# Nanobody edits against an Erythrobacteraceae peptidase domain protein

The starting design was a 114-residue nanobody (VHH) modelled against a largely hydrophobic, mostly strand surface of its target, a peptidase S24/S26A/S26B/S26C domain-containing protein from Erythrobacteraceae. The target sequence may be just one domain of that protein.

Target: MFGFSISRVRGTSLAPQLPHGSIVLFRRRKGLARGDIVLVDHPELGRIVRKITTVGRRGNVYLAGMARDETSEEPSSRIARELVRGVKFGKLF

Starting design: QVQLVESGGGLVQAGGSLRLSCAASGSISSFSFLGWYRQAPGKQRELVAAIVSGIGTIYADSVKGRFTLSRDNAKNTVYLQMNSLKPEDTAVYYCNVINSRIYWGQGTQVTVSS

Folding the sequences together gives this model.
């Protein structure tokens, strides 16, 4: 039985489906796909909730609501798959 | 496996108080989510209050200042103190806890008469 993780959504990038302040339940899942809403341990931003826009060939995923540009000051939209903690299982609040 | 038994519901006049209890058959100290939902006829089930690991205690706006959620880990029980009850609080109240699985109680009726 896989464990669950719970997190609050911050910001408006997932509105209106998941407004700022939503509490979401996540479950670990091996398969990741475009459109999945995921909980991520982002190296710069900490634990965040975002939608996957692309699943890359080398096991990376790309997150909506962030710059894909690798110029210095914006957090990367590219995340190693291992940093994905889970996929949205349900909205709790 | 964990069983949840709700109690404390009933009929009460507007302005009154009730205390709901949710007794678990096992330890609640490690749960990620301990809370209450309610569902009135013809409406969607809605969160009332929850203790959420890593976040804290949250309340629906409609109950803030009137309801207080608490827990007693020694008794494996979650409590919802409901004060200043309104007819709009009439619903079936369900206990919900989450760890590696999601557990629901069978519900307890709360009816607030005007």

Residues are numbered sequentially along each chain, not by an antibody scheme. All structures and outcomes here came from structure prediction, and none was measured in a lab.

In CDR1, Phe33 lay against the target's Ile6 and Leu92. In CDR2, Val52 met target Ile6, Ile55 met Ser7, Arg8 and Ile23, and Ile58 met Ile23 and Phe93. In CDR3, Ile98 rested on target Phe4, Leu25 and Leu92, and Ile102 on Phe4 and Phe89. From the framework, Leu47 touched target Phe93 and Tyr37 hydrogen-bonded to the backbone of target Leu92. Each candidate was made by editing the running best, initially this design.

## 1. Phe33 to Thr and Ile102 to Gly

In the Thr33 and Gly102 variant, predicted recognition of the target was far poorer than in the running best. Phe33 had covered target Ile6 and Leu92, and Ile102 target Phe4 and Phe89, but this candidate could not be placed reliably at all. Stripping nonpolar bulk from two loops probably left too little to hold it, though neither edit can be blamed alone. Both were dropped.

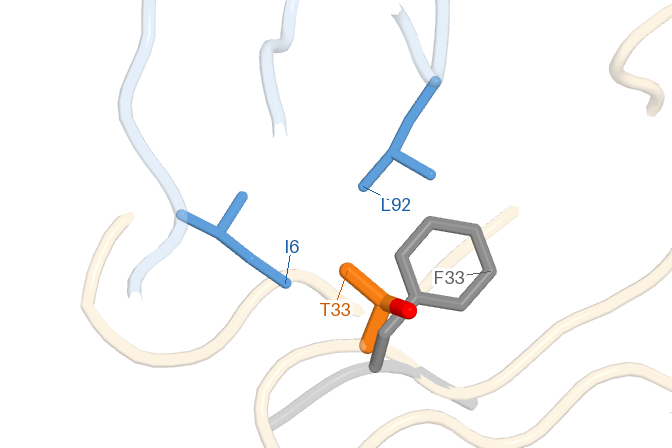
Phe33 to Thr, laid onto the earlier design's pose beside target Ile6 and Leu92, with the old side chain gray, the new one orange and target residues blue. Here and below, any dashes link polar atoms that lie close in one sampled model; some don't hold up in repeat predictions, and the text doesn't count them.

## 2. Phe33 to Leu

With Phe33 to Leu, the binder was expected to bind about as tightly. Leucine kept the contact with target Ile6 and lost the one with Leu92, while the binder's Ser32 settled against Ile6. An aromatic ring seemed dispensable here if the replacement was still hydrophobic. Phe33 stayed.

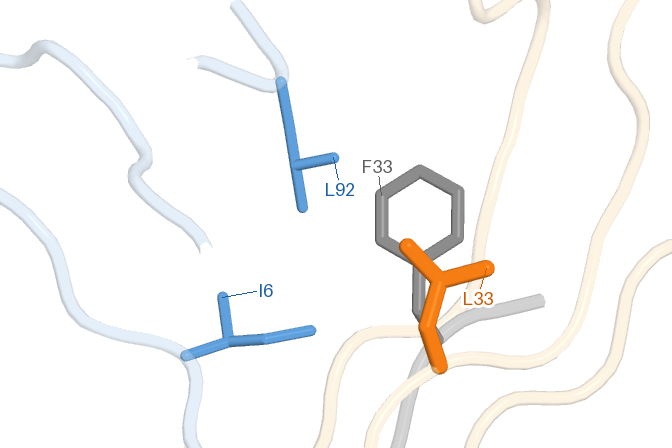
Phe33 to Leu, with target Ile6 and Leu92.

## 3. Val52 to Tyr

The Val52 to Tyr variant was predicted to be a far worse binder than the running best. Valine had sat against target Ile6, whereas tyrosine gave no dependable binding arrangement. Its long, rigid ring and hydroxyl may not have fitted a space suited to a compact aliphatic group. The edit was discarded.

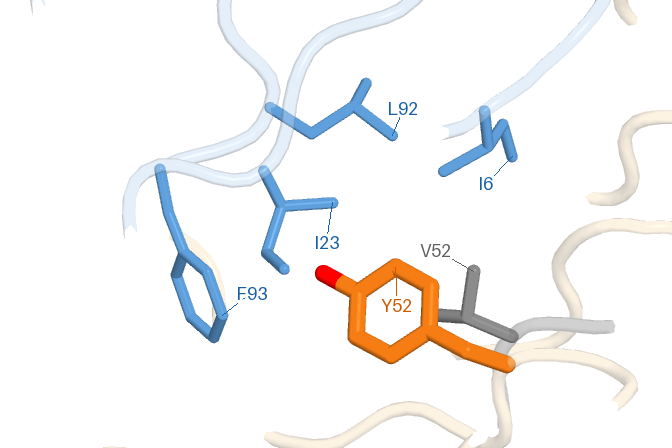
Val52 to Tyr, with target Ile6, Ile23, Leu92 and Phe93.

## 4. Ser32 to Leu

The upshot for the Ser32 to Leu variant was better predicted binding. This CDR1 serine had only grazed target Ile6, while leucine lay against both Ile6 and Phe4. Replacing a small polar group with a larger hydrocarbon likely buried more of these two nonpolar side chains. This candidate became the running best.

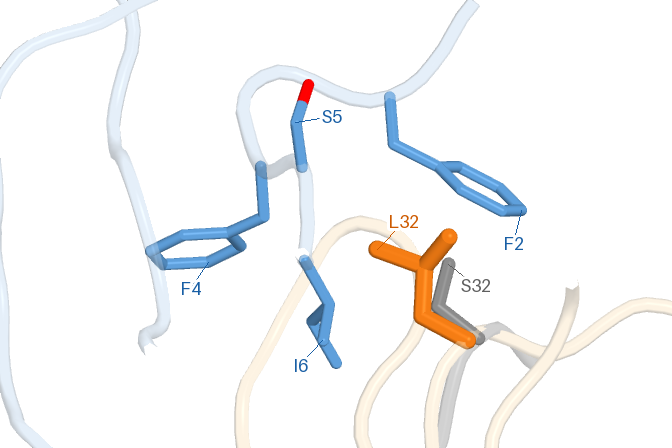
Ser32 to Leu, with target Phe2, Phe4, Ser5 and Ile6.

## 5. Ser100 to Arg and Arg101 to Gly

In the Arg100 and Gly101 variant, computed recognition roughly equalled that of the running best. In CDR3, Ser100 had brushed target Phe2 and Phe4, and arginine made fuller contact with Phe2. Position 101 skimmed target Phe4 before and after, but the binder's Ile98 lost its contact with that ring. The gain and loss may have cancelled, and neither edit was kept.

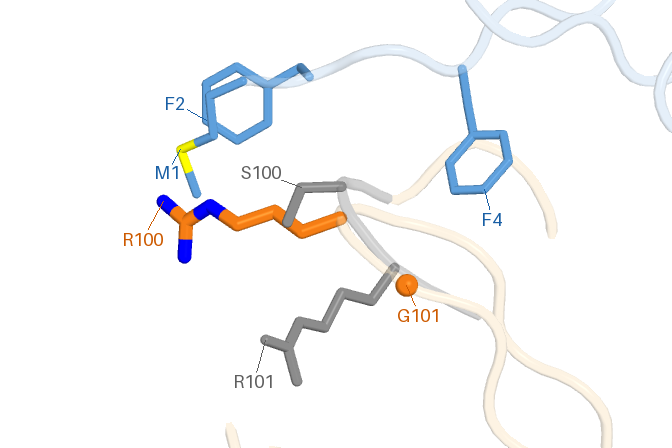
Ser100 to Arg and Arg101 to Gly, with target Met1, Phe2 and Phe4.

## 6. Ile58 to Lys and Ile102 to Met

With Lys58 and Met102, the binder was expected to bind more tightly. Lysine kept isoleucine's contacts with target Ile23 and Phe93, presumably through its hydrocarbon stem, although its positive charge came close to that of target Arg8. Methionine held target Phe4 but not Phe89.

The wider interface shifted too. The binder's Leu32 gained target Ser5, Leu47 gained Leu92 and Ala50 gained Phe93. Meanwhile Tyr37 lost its hydrogen bond, Ile55 left target Arg8 and Ile98 left target Leu92. The new arrangement may have fitted well enough to offset the like charges, but neither edit can take the credit alone. Both were carried forward.

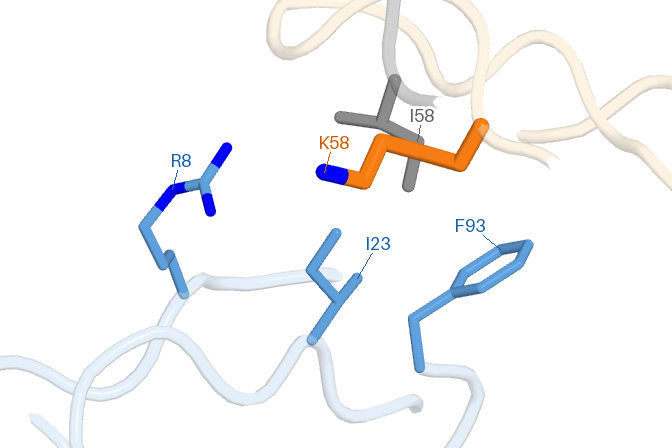
Ile58 to Lys, with target Arg8, Ile23 and Phe93.

## 7. Ala50 to Trp

The Ala50 to Trp variant was modelled as a much worse binder than the running best. Like the CDR2 alanine, tryptophan touched target Phe93, but its neighbours were disturbed. The binder's Val52 traded target Ile6 for Phe93, Leu47 lost target Leu92, and Lys58 no longer lay near target Arg8. The bulky indole probably forced the surfaces out of register. Ala50 was retained.

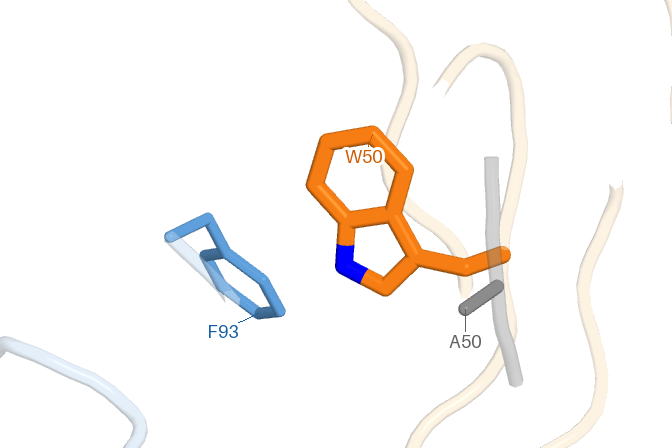
Ala50 to Trp, with target Phe93.

## 8. Lys58 to Arg

For the Lys58 to Arg variant, the prediction came out about the same. Arginine also rested on target Ile23 and Phe93 and put a positive charge near Arg8. Both side chains offer a long stem with a charged tip, which may explain the tie. Lys58 stayed.

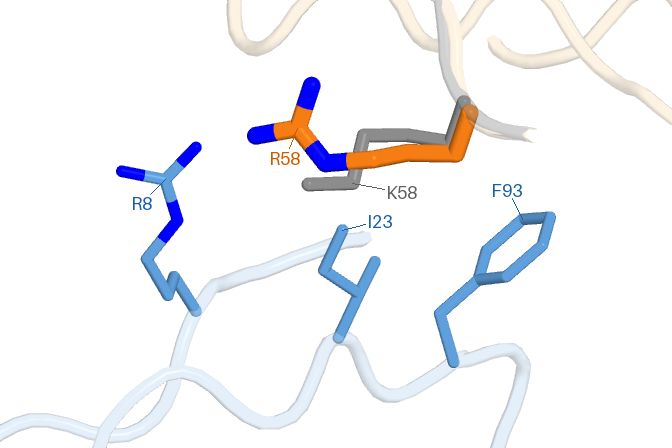
Lys58 to Arg, with target Arg8, Ile23 and Phe93.

## 9. Ser53 to Arg and Ile98 to Leu

In the Arg53 and Leu98 variant, predicted recognition was poorer than in the running best. Position 53 in CDR2 had no consistent target contact either way, and Leu98 met target Phe4 and Leu25 as isoleucine had. However, the binder's Ser100 lost a backbone-to-backbone hydrogen bond with target Gly3, and Arg101 came off target Phe2. Leucine's different branching may have shifted CDR3, but a role for Arg53 cannot be excluded. Both edits were dropped.

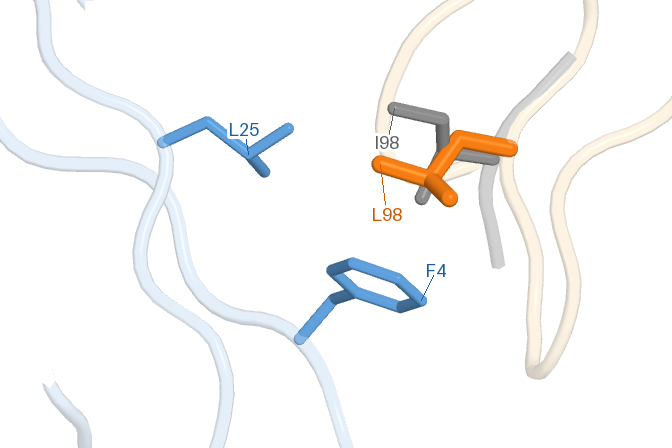
Ile98 to Leu, with target Phe4 and Leu25.

## 10. Ala50 to Ser

With Ala50 to Ser, the binder was expected to bind far less tightly. Alanine's methyl had sat against target Phe93, and serine made only glancing contact. That small change hardly explains so large a drop, though confining a hydroxyl in nonpolar surroundings could be costly. Together with the tryptophan result, it suggested a need for something both small and nonpolar. Ala50 remained.

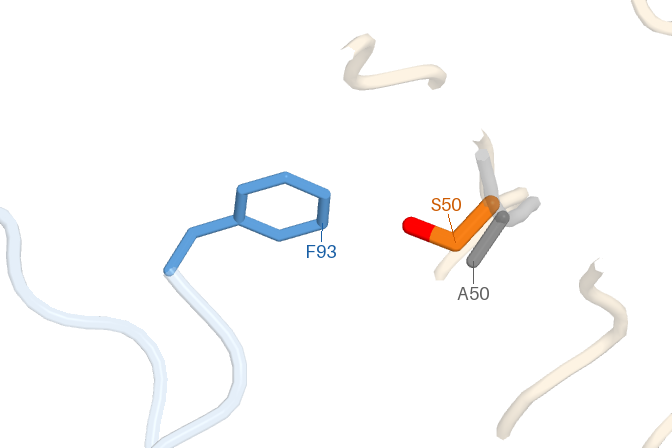
Ala50 to Ser, with target Phe93.

## 11. Phe33 to Leu

Made on a design now carrying Leu32, Lys58 and Met102, the Phe33 to Leu variant was predicted to be about as good a binder as the running best. This time leucine preserved both contacts, with target Ile6 and Leu92. The backbone hydrogen bond from the binder's Ser100 to target Gly3 disappeared without evident cost, so its loss alone probably did not explain candidate 9. Phe33 was kept.

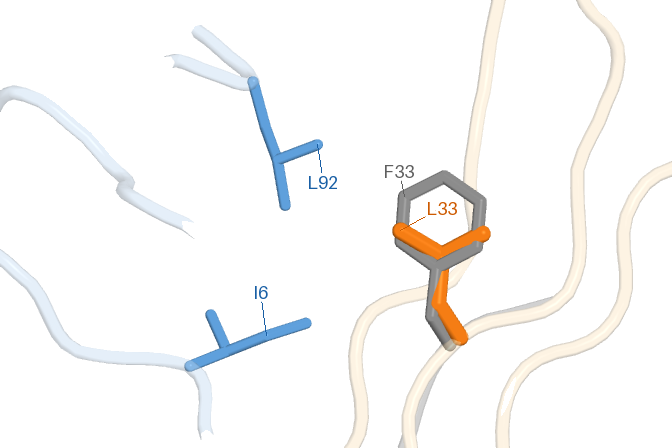
Phe33 to Leu, with target Ile6 and Leu92.

## 12. Leu32 to Phe

The Leu32 to Phe variant came out with much the same predicted binding. Phenylalanine kept leucine's contacts with target Phe4, Ser5 and Ile6 and also reached Leu25. The binder's Ile55 regained target Arg8 and Ser100 formed a backbone hydrogen bond with target Phe4, but Phe33 lost target Ile6. The larger ring may have taken over space from its neighbour, leaving no net benefit. Leu32 stayed.

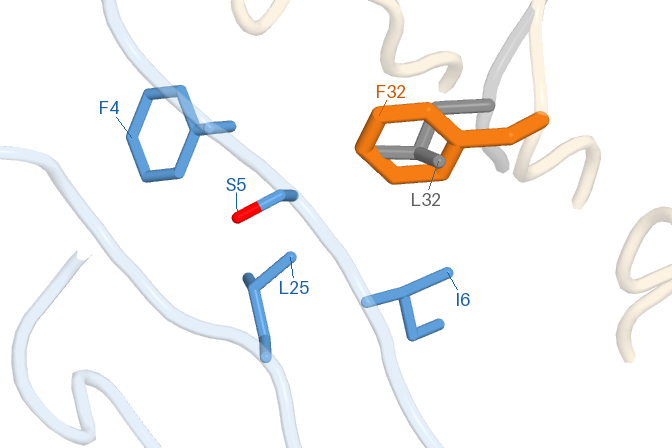
Leu32 to Phe, with target Phe4, Ser5, Ile6 and Leu25.

## 13. Asn99 to Ser

In the Asn99 to Ser variant, modelled recognition was about level with the running best. This CDR3 asparagine had only skimmed target Phe4, and serine made no lasting contact. The binder's Ser100 again lost its hydrogen bond to target Gly3. The asparagine side chain appeared to contribute little, and the edit was not adopted.

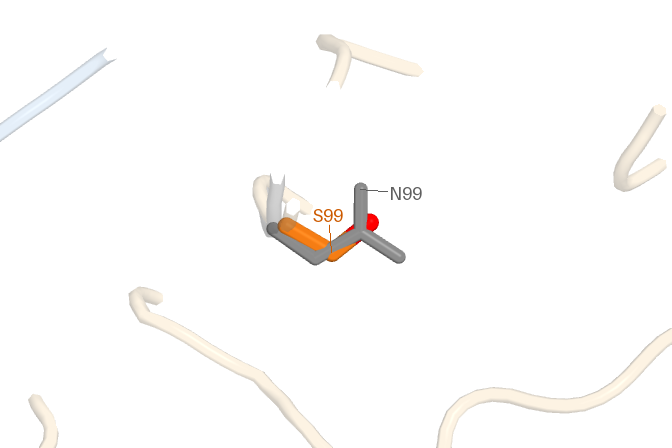
Asn99 to Ser, with no target residue close enough to be drawn.

## 14. Ile55 to Val

With Ile55 to Val, the binder was expected to bind less tightly. Valine still touched target Ile23, but over in CDR1 the binder's Leu32 lost target Ser5 and Ile6. Being one carbon shorter may have let the nanobody settle differently, loosening the far side of the interface. Ile55 was retained.

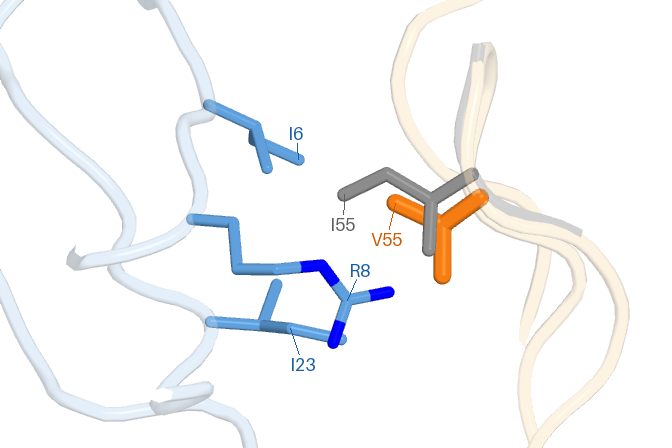
Ile55 to Val, with target Ile6, Arg8 and Ile23.

## 15. Val52 to Ile

The Val52 to Ile variant was predicted to be a better binder than the running best. Valine had met only target Ile6, whereas isoleucine spanned Ile6 and Phe93. The binder's Ala50 gave up its contact with Phe93, and Arg101 lost target Phe2. One extra carbon plausibly filled a nonpolar gap that could not accommodate tyrosine. This candidate became the running best.

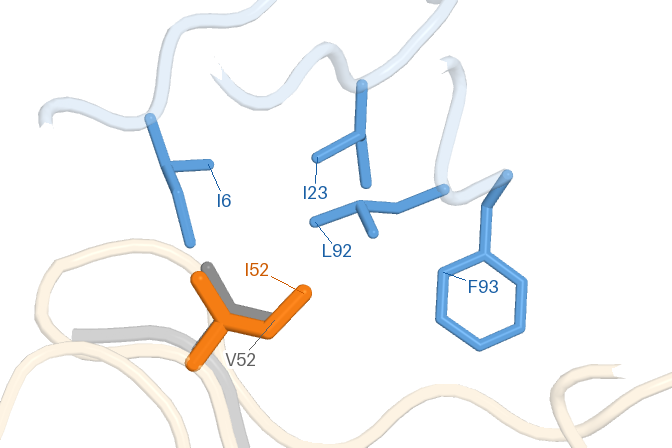
Val52 to Ile, with target Ile6, Ile23, Leu92 and Phe93.

## 16. Asn99 to Asp

For the Asn99 to Asp variant, the forecast was essentially unchanged binding. Aspartate grazed target Phe4 just as asparagine had, and the binder's Arg101 regained target Phe2. The new negative charge had no apparent target partner and probably mattered little at this peripheral position. Asn99 stayed.

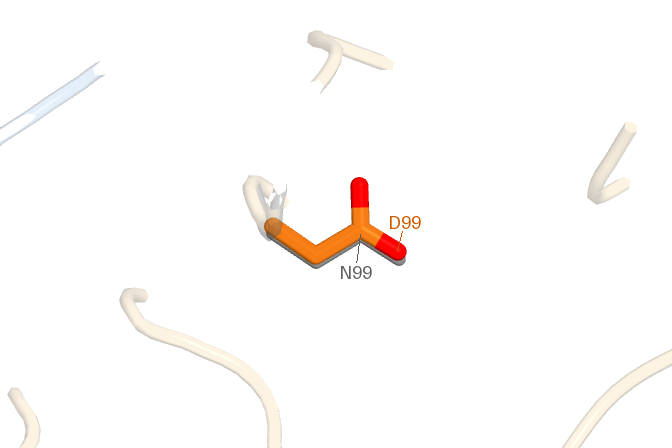
Asn99 to Asp, with no target residue close enough to be drawn.

## 17. Ser100 to Met

In the Ser100 to Met variant, predicted recognition was on a par with the running best. Serine had lightly touched target Phe2, Gly3 and Phe4, and methionine added only a similarly faint contact with Met1. A hydrophobic side chain likely gained little without a snug place to sit. The edit was not kept.

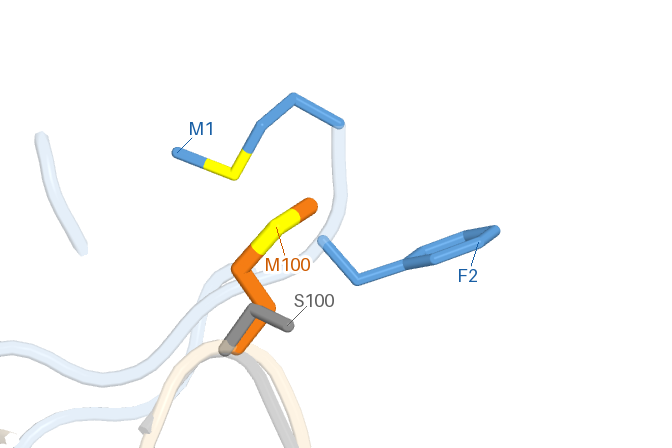
Ser100 to Met, with target Met1 and Phe2.

## The best design and what the target favors

Candidate 15 was the best overall, carrying Ser32 to Leu, Val52 to Ile, Ile58 to Lys and Ile102 to Met. It was predicted to bind far better than the starting design, with a confidently modelled interface in which Met102 touched target Phe89 as well as Phe4.

Final design: QVQLVESGGGLVQAGGSLRLSCAASGSISSFLFLGWYRQAPGKQRELVAAIISGIGTKYADSVKGRFTLSRDNAKNTVYLQMNSLKPEDTAVYYCNVINSRMYWGQGTQVTVSS

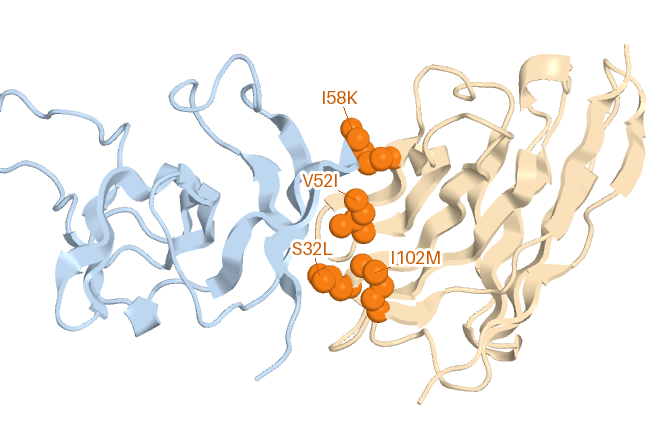
The whole final complex, with the target pale blue, the binder pale orange and the side chains that differ from the start as orange spheres.

The predictions favored closely fitted hydrophobic cover of the target's strand residues Phe4, Ile6, Ile23, Leu25, Phe89, Leu92 and Phe93. On the binder, leucine or phenylalanine served at 32, over target Phe4 and Ile6, and at 33, beside Ile6 and Leu92. Framework Leu47 covered target Leu92 and Phe93, while Ile98 and Met102 flanked Phe4.

CDR2 was the most sensitive to size. The predictions preferred alanine at 50, isoleucine at 52 to bridge target Ile6 and Phe93, and isoleucine over valine at 55. Position 58 accepted lysine or arginine against target Ile23 and Phe93 despite the nearby Arg8. The edits tried at 99 to 101 made little difference.

They weighed against a bulky aromatic at 50 or 52, a polar group at 50, a shorter side chain at 55, shrinking 33 and 102 together, and pairing Arg53 with Leu98.